# Shaping a minibinder interface for a phage DUF7253 protein

The target was a DUF7253 domain-containing protein from an unclassified member of the Caudoviricetes, the tailed phages.

Target sequence, possibly one domain of the protein: MSKFSGKLGFVTTVESEEGVYLEERKEVPAKGFLRRISNRYKNSDSVNTNLRLSNEVSVIATPWMNNHLMDLRYVVWKGSKWEVQSVSIDPPRVTINLGGLYAHV

Its site combined strand residues V28 to K31, a stretch from I60 to N66, and a loop holding P91 and P92. K3, K31 and R93 supplied positive charge.

Starting minibinder, 93 residues: MTKEEVIKKLENYVDKNYNLQSRQIKYYIKSIKKYWKRKSGGGEEEESPEDLTPEEIIEDVEFIIERSKKHNDMPEEMIELLELFVEIIKEDQ

Modelled complex:
């Protein structure tokens, strides 16, 4: 278990004019802990050494964050944006499961 | 203000709200109360691996205060109570 310091990325759609929709992004600092979760599977009769690794981030929940969790789309960590796969509420923290790199620009 | 007064005010404030923030604050109060009971009672209270240390509580709550001030999303009265909460924990260290 290691300390995590990064940003949470929130993405919403807002209407700027009639029929015109814009994507709004907001990144907020987050602190907590990073846990590495290894997933293993067999592709045939042998163990595949190129298994996909999933990371779990447990972050300190803030009032703003708690009110915007449904818009949480990615985590900024180590210079990259990582896709949020799921979120669970584990007081006093929020647990975020990460997938691969976030594909949106 | 005494430790007991700060805790009571926090509990009263939290009891008026049923949200994720209030659940979080209740957890911090529970954790520090267990710590204080162990310390004052000669260490007889059972310690759970899931219990937060005073240092962890301080770090968490200071971060919450910092972010809440920037977003102006918590009543000033509550921020002041949390600041006092951090101070009474620090004084006990």
């Amino acid at each position: 278990m290691s300390k995590f310091s990064g940003k949470l990325g929130f993405v919403t759609t807002v209407e700027s004019e009639e029929g015109v929709y814009l994507e709004e992004r907001k990144e907020v600092p987050a602190k907590g802990f990073l846990r590495r979760i290894s997933n293993r599977y067999k592709n045939s009769d042998s163990v595949n050494t190129n298994l996909r690794l999933s990371n779990e981030v447990s972050v300190i929940a803030t009032p703003w964050m708690n009110n915007h969790l449904m818009d949480l789309r990615y985590v900024v960590w180590k210079g990259s944006k990582w896709e949020v796969q799921s979120v669970s509420i584990d007081p006093p923290r929020v647990t975020i499961n990460l997938g691969g790199l976030y594909a949106h620009v | 203000m005494t430790k007991e007064e700060v805790i009571k005010k926090l509990e009263n404030y939290v009891d008026k709200n049923y949200n994720l923030q209030s659940r979080q604050i209740k957890y911090y109060i529970k954790s520090i109360k267990k710590y204080w009971k162990r310390k004052s009672g000669g260490g007889e209270e059972e310690e759970s691996p899931e219990d937060l240390t005073p240092e962890e509580i301080i770090e968490d709550v200071e971060f919450i205060i910092e972010r809440s001030k920037k977003h102006n999303d918590m009543p000033e009265e509550m921020i002041e109570l949390l600041e006092l909460f951090v101070e009474i924990i620090k004084e006990d260290q």

The binder met this site with helix 2, helix 3 and the following loop. Every structure and binding effect here was predicted computationally, and none was measured. Each round began from the best design so far, and only substitutions that improved on it were kept.

## Helix 3 and its flanking loops

Round 1 made I64T in helix 3, where the isoleucine rested against target I60. The predicted effect on binding was detrimental. The threonine only grazed target P63, and the binder shifted, gaining polar contacts through R23 and R67 while L20 left target N66. A hydroxyl may be poorly suited to this largely nonpolar spot.

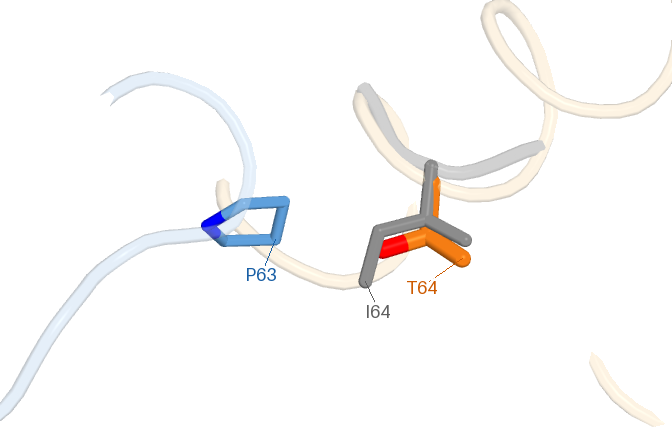
I64T near target P63, with the old binder laid onto the new pose, the old side chain gray, the new one orange and target residues blue. Only one of the repeated predictions is pictured each time, with dashes for its possible hydrogen bonds; some don't hold up in repeat predictions, and the text doesn't count them.

Round 2 tried D73W in the loop after helix 3. The aspartate touched target P63 and hydrogen-bonded to the backbone of target W64. Introducing D73W greatly decreased predicted affinity. The binder could not be placed reliably, so there were no trustworthy contacts to explain the drop.

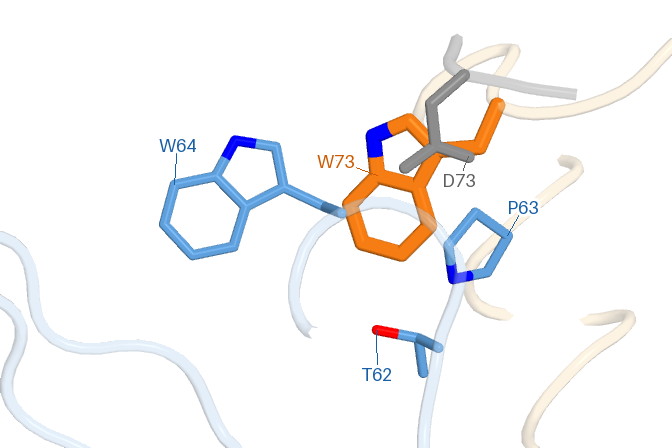
D73W with target T62, P63 and W64.

Round 3 made R67Q in helix 3, replacing an arginine that lay against target P29 and T62. The binder bearing R67Q was predicted to stick better than the starting design, and the substitution was kept. Glutamine preserved both contacts, and binder H71 reached target V28. A shorter, uncharged side chain may fit more comfortably beside these uncharged residues.

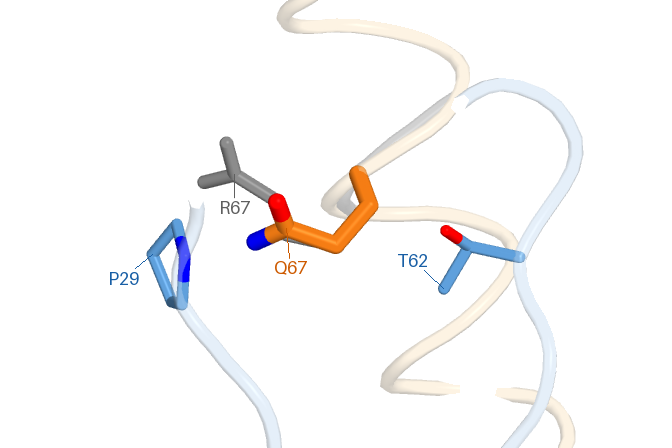
R67Q with target P29 and T62.

Round 4 tested D60W in helix 3, where the aspartate touched target I60 and formed a salt bridge with target R93. The computed effect on binding was strongly detrimental. Tryptophan contacted target F33 and I60, but the salt bridge disappeared, and binder Q67 and H71 lost target P29 and V28, respectively. The added nonpolar contact apparently could not repay the lost charge and disturbed fit.

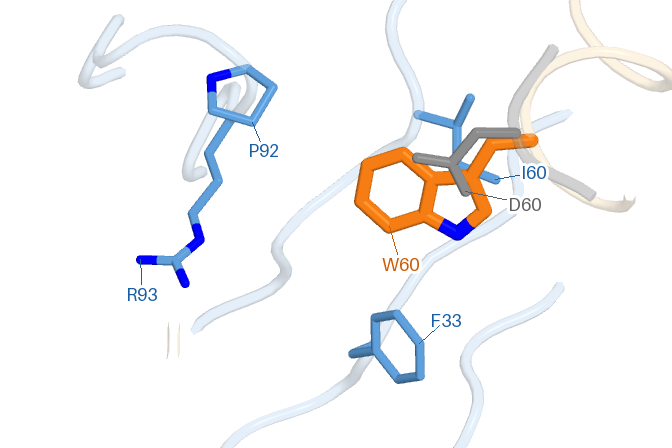
D60W with target F33, I60, P92 and R93.

Round 5 made E50N in the loop before helix 3, at a glutamate with no lasting target contact. Introducing it left predicted affinity essentially unchanged. The asparagine also stayed clear of the target, which probably explains the tolerance, although binder M74 gained contact with target P63.

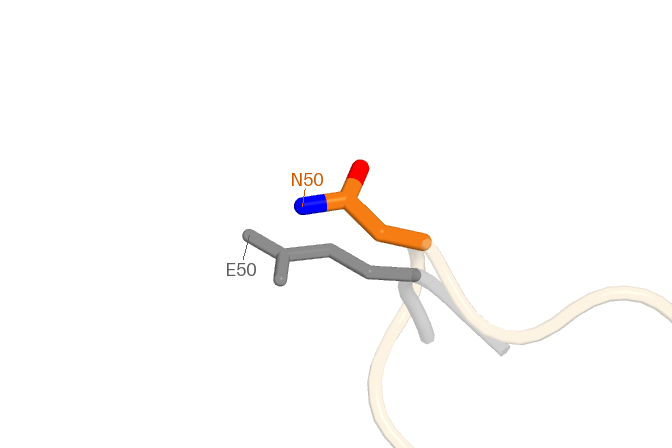
E50N, with no target residue near enough to draw.

Round 6 tried I64V, shortening the isoleucine that met target I60. This binder was expected to stick about as well as the best design so far, and the substitution was not kept. Valine only brushed target I60, A61 and P63. Since valine and threonine are similar in shape, the earlier threonine penalty more likely came from polarity than from size.

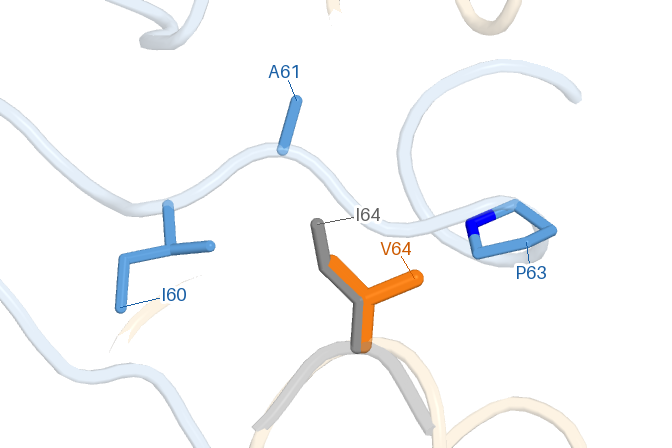
I64V with target I60, A61 and P63.

Round 7 made F63Y in helix 3, where the phenylalanine nestled among target P29, A30, K31, I60 and T62. The modelled effect on binding was highly unfavorable. Tyrosine hydrogen-bonded to the backbone of target P29 but gave up packing against P29 and A30, while binder Q67 and H71 lost target P29 and V28. Making room for the hydroxyl probably disrupted a close fit.

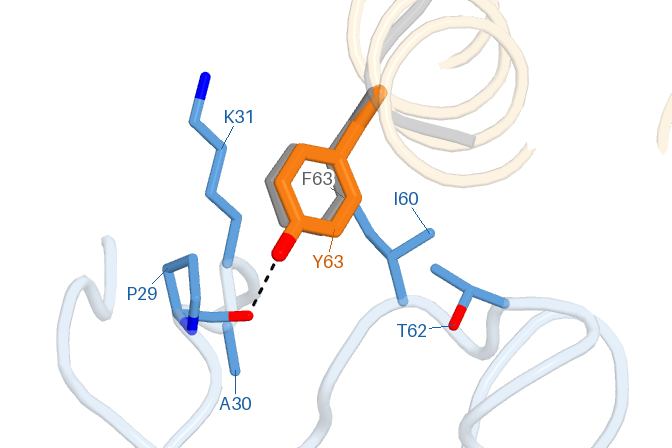
F63Y with target P29, A30, K31, I60 and T62.

Round 8 combined I64T+D73A. The isoleucine had touched target I60, and the aspartate had engaged target P63 and the W64 backbone. Introducing the pair sharply decreased predicted affinity. Threonine skimmed target I60 through P63, and alanine touched target W64 without the hydrogen bond. I64T had been unfavorable before and the missing bond plausibly added to the cost, but D73A was never tested alone.

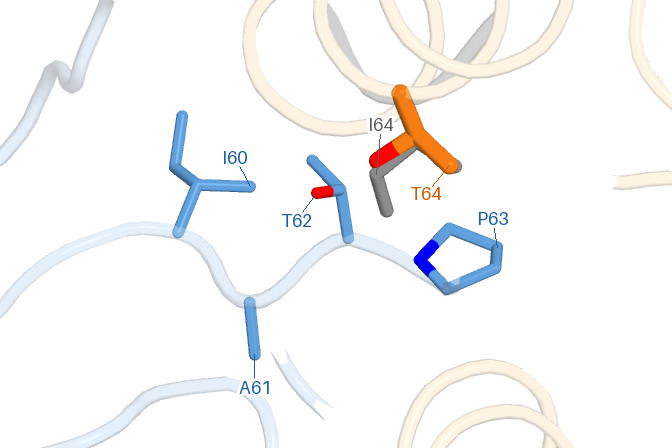
I64T with target I60, A61, T62 and P63.

Round 9 tested S68F at a helix 3 serine that just reached target P63. The resulting binder was predicted to stick far worse than the best design so far. The ring settled against target P63, as did binder Q21, but binder Q67 and H71 lost target P29 and V28. Bulk here may lever the helix away from the target strand.

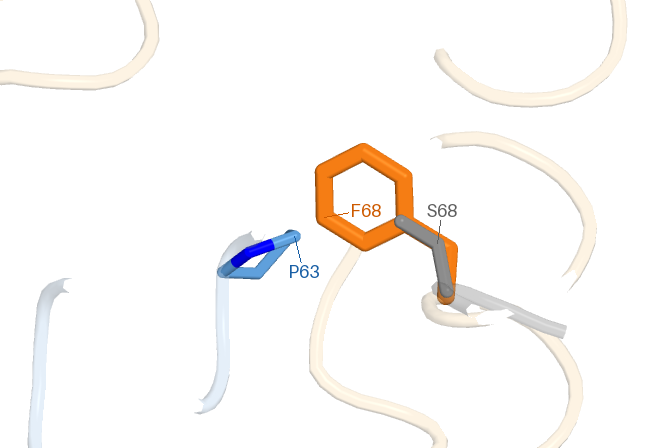
S68F with target P63.

## The acidic side chains

Round 10 made D60N, replacing the aspartate that touched target I60 and paired with target R93. The predicted effect on binding was detrimental. Asparagine kept the I60 contact but lost the salt bridge. Because the two side chains are nearly the same size, this pointed to a role for the negative charge.

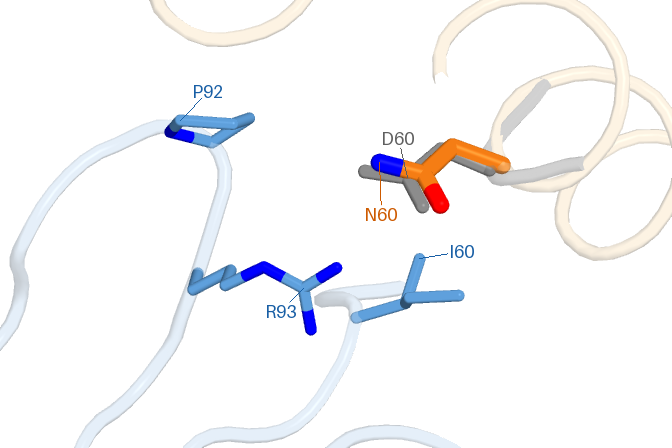
D60N with target I60, P92 and R93.

Round 11 tried D73F at the loop aspartate that met target P63 and bonded to the target's W64 backbone. Introducing it decreased computed affinity. Phenylalanine lay against both residues without the hydrogen bond, and binder H71 lost target V28 and W64, although binder E59 paired with target K31. Nonpolar contact seemed a poor replacement for the backbone bond.

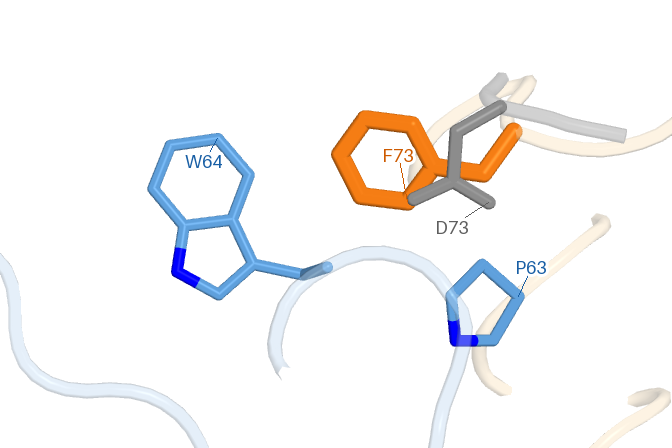
D73F with target P63 and W64.

Round 12 made E59D in helix 3, shortening a glutamate that formed a salt bridge with target K3. The binder bearing E59D was modelled to stick about as well as the best design so far, which stayed in place. Aspartate paired with target K31 instead, and binder H71 lost target V28. Either lysine could apparently serve as the partner.

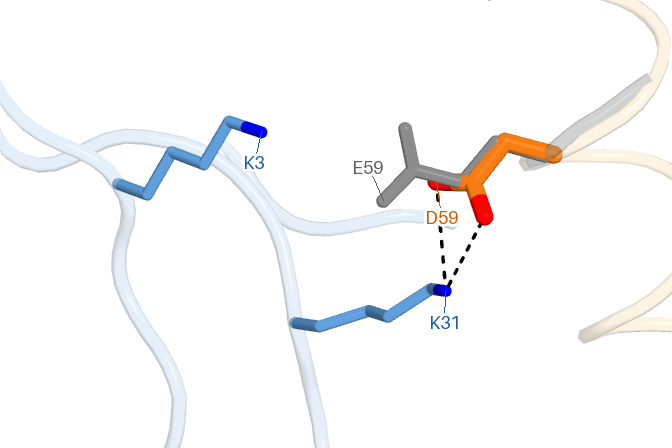
E59D with target K3 and K31.

## Helix 2 and the target prolines

Round 13 tested Q21F in helix 2, where the glutamine made only glancing contact with target P63 and N66. The predicted effect on binding was favorable, and Q21F was carried forward with R67Q. Phenylalanine sat against target P63, which binder M74 also reached as binder D73 left it. Binder Q24 exchanged its hydrogen bond to the target's P92 backbone for one to target N66. Aromatic rings pair well with proline, a likely source of the gain.

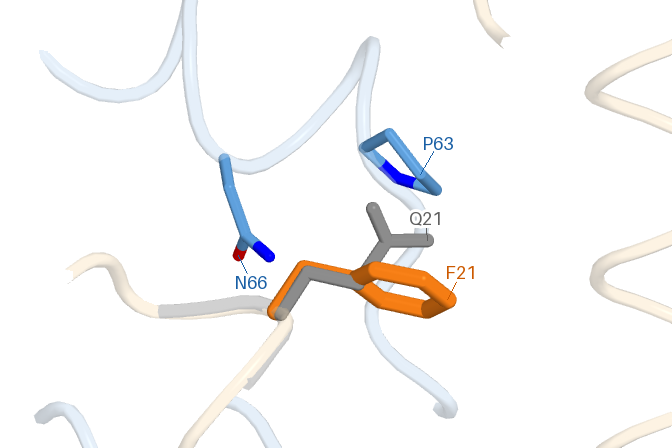
Q21F with target P63 and N66.

Round 14 made Q24L in helix 2. The glutamine touched target A61 and P92 and hydrogen-bonded to target N66 and the A61 backbone. Introducing Q24L decreased predicted affinity. Leucine leaned on target P91 and P92, while binder R23 lost P91. The missing hydrogen bonds probably outweighed the new nonpolar contacts.

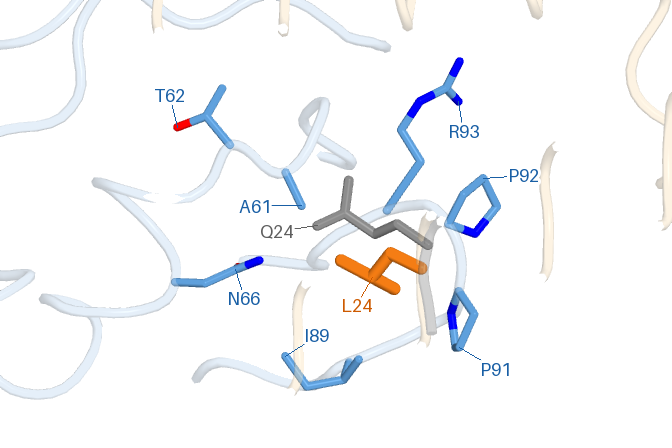
Q24L with nearby target residues, including A61, N66, P91 and P92.

Round 15 combined F21T+Q67M, replacing the ring on target P63 and the glutamine beside target P29 and T62. This binder was expected to stick worse than the best design so far. Threonine traded the P63 contact for a hydrogen bond to target N66, while methionine kept the glutamine's contacts. Losing the ring was a plausible cause, though neither substitution was isolated.

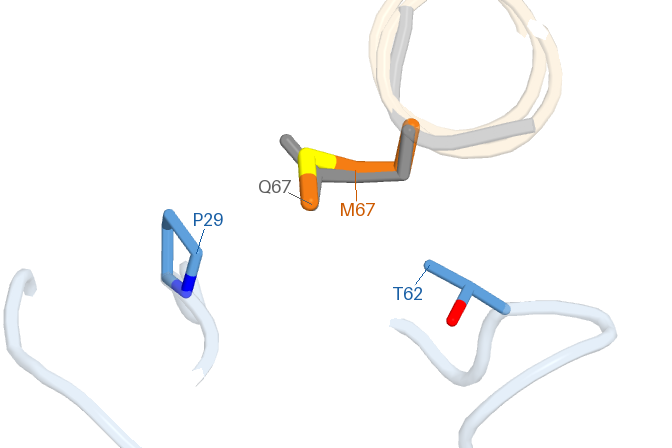
Q67M with target P29 and T62.

## Around target I60 to W64 and the proline loop

Round 16 repeated D73F with binder F21 now present. Here the aspartate touched target W64 and bonded to its backbone. The computed effect on binding was again detrimental. Phenylalanine stayed against W64 without the bond, and binder Q67 lost target P29, supporting the idea that this position needs a hydrogen-bond acceptor.

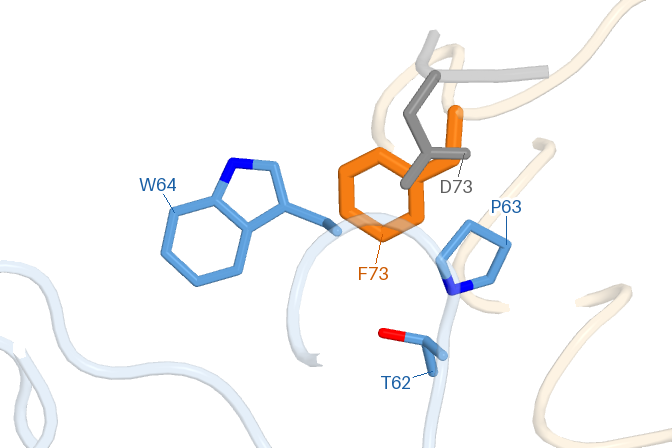
D73F with target T62, P63 and W64.

Round 17 tried D60E, lengthening the aspartate that met target I60 and R93. Introducing it lowered predicted affinity. Glutamate retained both the packing and the salt bridge, so the contacts did not explain the result. The longer side chain may have reached its partner less comfortably.

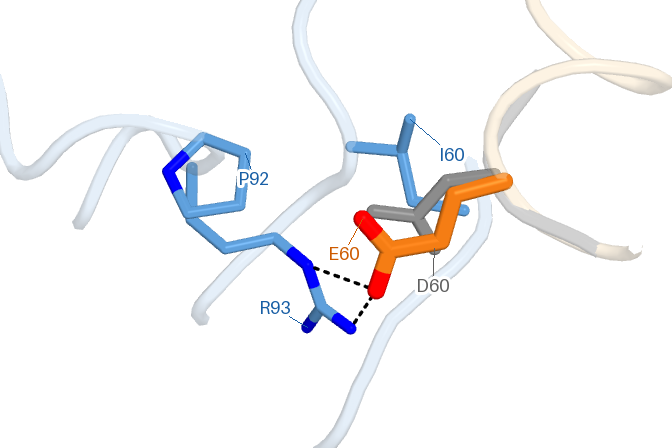
D60E with target I60, P92 and R93.

Round 18 combined I64V+S68A in helix 3, where the isoleucine rested on target I60 and the serine grazed target P63. The binder bearing both was predicted to stick better than the best design so far, and both were kept. Valine lightly touched target I60 through P63, and alanine made no persistent contact. Binder Q24 lost its bond to target N66, and binder Q67 left target P29, so the contacts offered no clear reason for the gain. I64V had been neutral in an earlier design, suggesting a role for S68A or the combination.

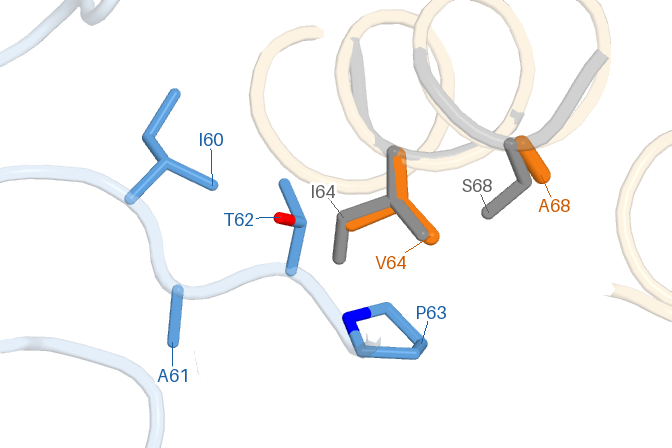
I64V+S68A with target I60, A61, T62 and P63.

Round 19 made R23I+Q24L in helix 2. The arginine lay along target P91, while the glutamine touched target A61 and P92 and bonded to the A61 backbone. The predicted effect on binding was strongly detrimental. Isoleucine scarcely reached target P91, and leucine contacted target A61, P91 and P92 without the hydrogen bond. That lost bond probably mattered again, and R23I may have added to the cost, but it was not tested alone.

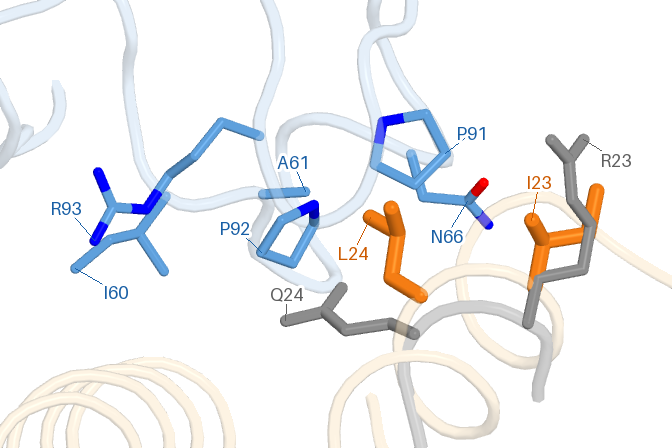
R23I+Q24L with target I60, A61, N66, P91, P92 and R93.

## The whole interface

The best design overall came from round 18 and carried Q21F+I64V+R67Q+S68A. It was predicted to bind far better than the starting design, with a confidently modelled interface.

Final sequence: MTKEEVIKKLENYVDKNYNLFSRQIKYYIKSIKKYWKRKSGGGEEEESPEDLTPEEIIEDVEFVIEQAKKHNDMPEEMIELLELFVEIIKEDQ

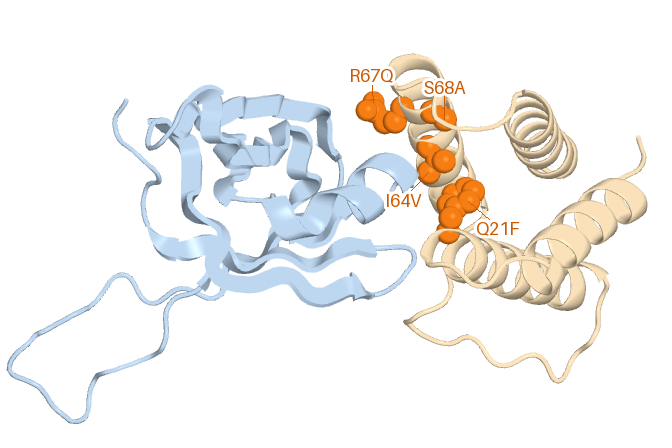
The final complex, with the target pale blue, the binder pale orange and side chains that differ from the start as orange spheres.

Against this target, the predictions favored phenylalanine at binder position 63, among target P29 to K31, I60 and T62, and another at binder position 21, against target P63. They also favored specific polar side chains: binder D60 paired with target R93, binder Q24 bonded to the target's A61 backbone, and an aspartate at binder position 73. That aspartate bonded to the target's W64 backbone in earlier models, though it was not among the final design's steady contacts. Binder L20, R23, Y27, Y28 and H71 completed the interface, but their individual roles were untested.

Elsewhere on helix 3, the predictions favored glutamine over arginine at 67, a nonpolar side chain at 64 and a small one at 68, with valine and alanine the best pair tried. Either acid served at 59. They disfavored a hydroxyl at binder positions 63 or 64, aromatic bulk at 60, 68 or 73, leucine at 24, and even modest changes in charge or length at 60. Extra nonpolar contact generally did not help predicted binding when it cost one of the key polar interactions.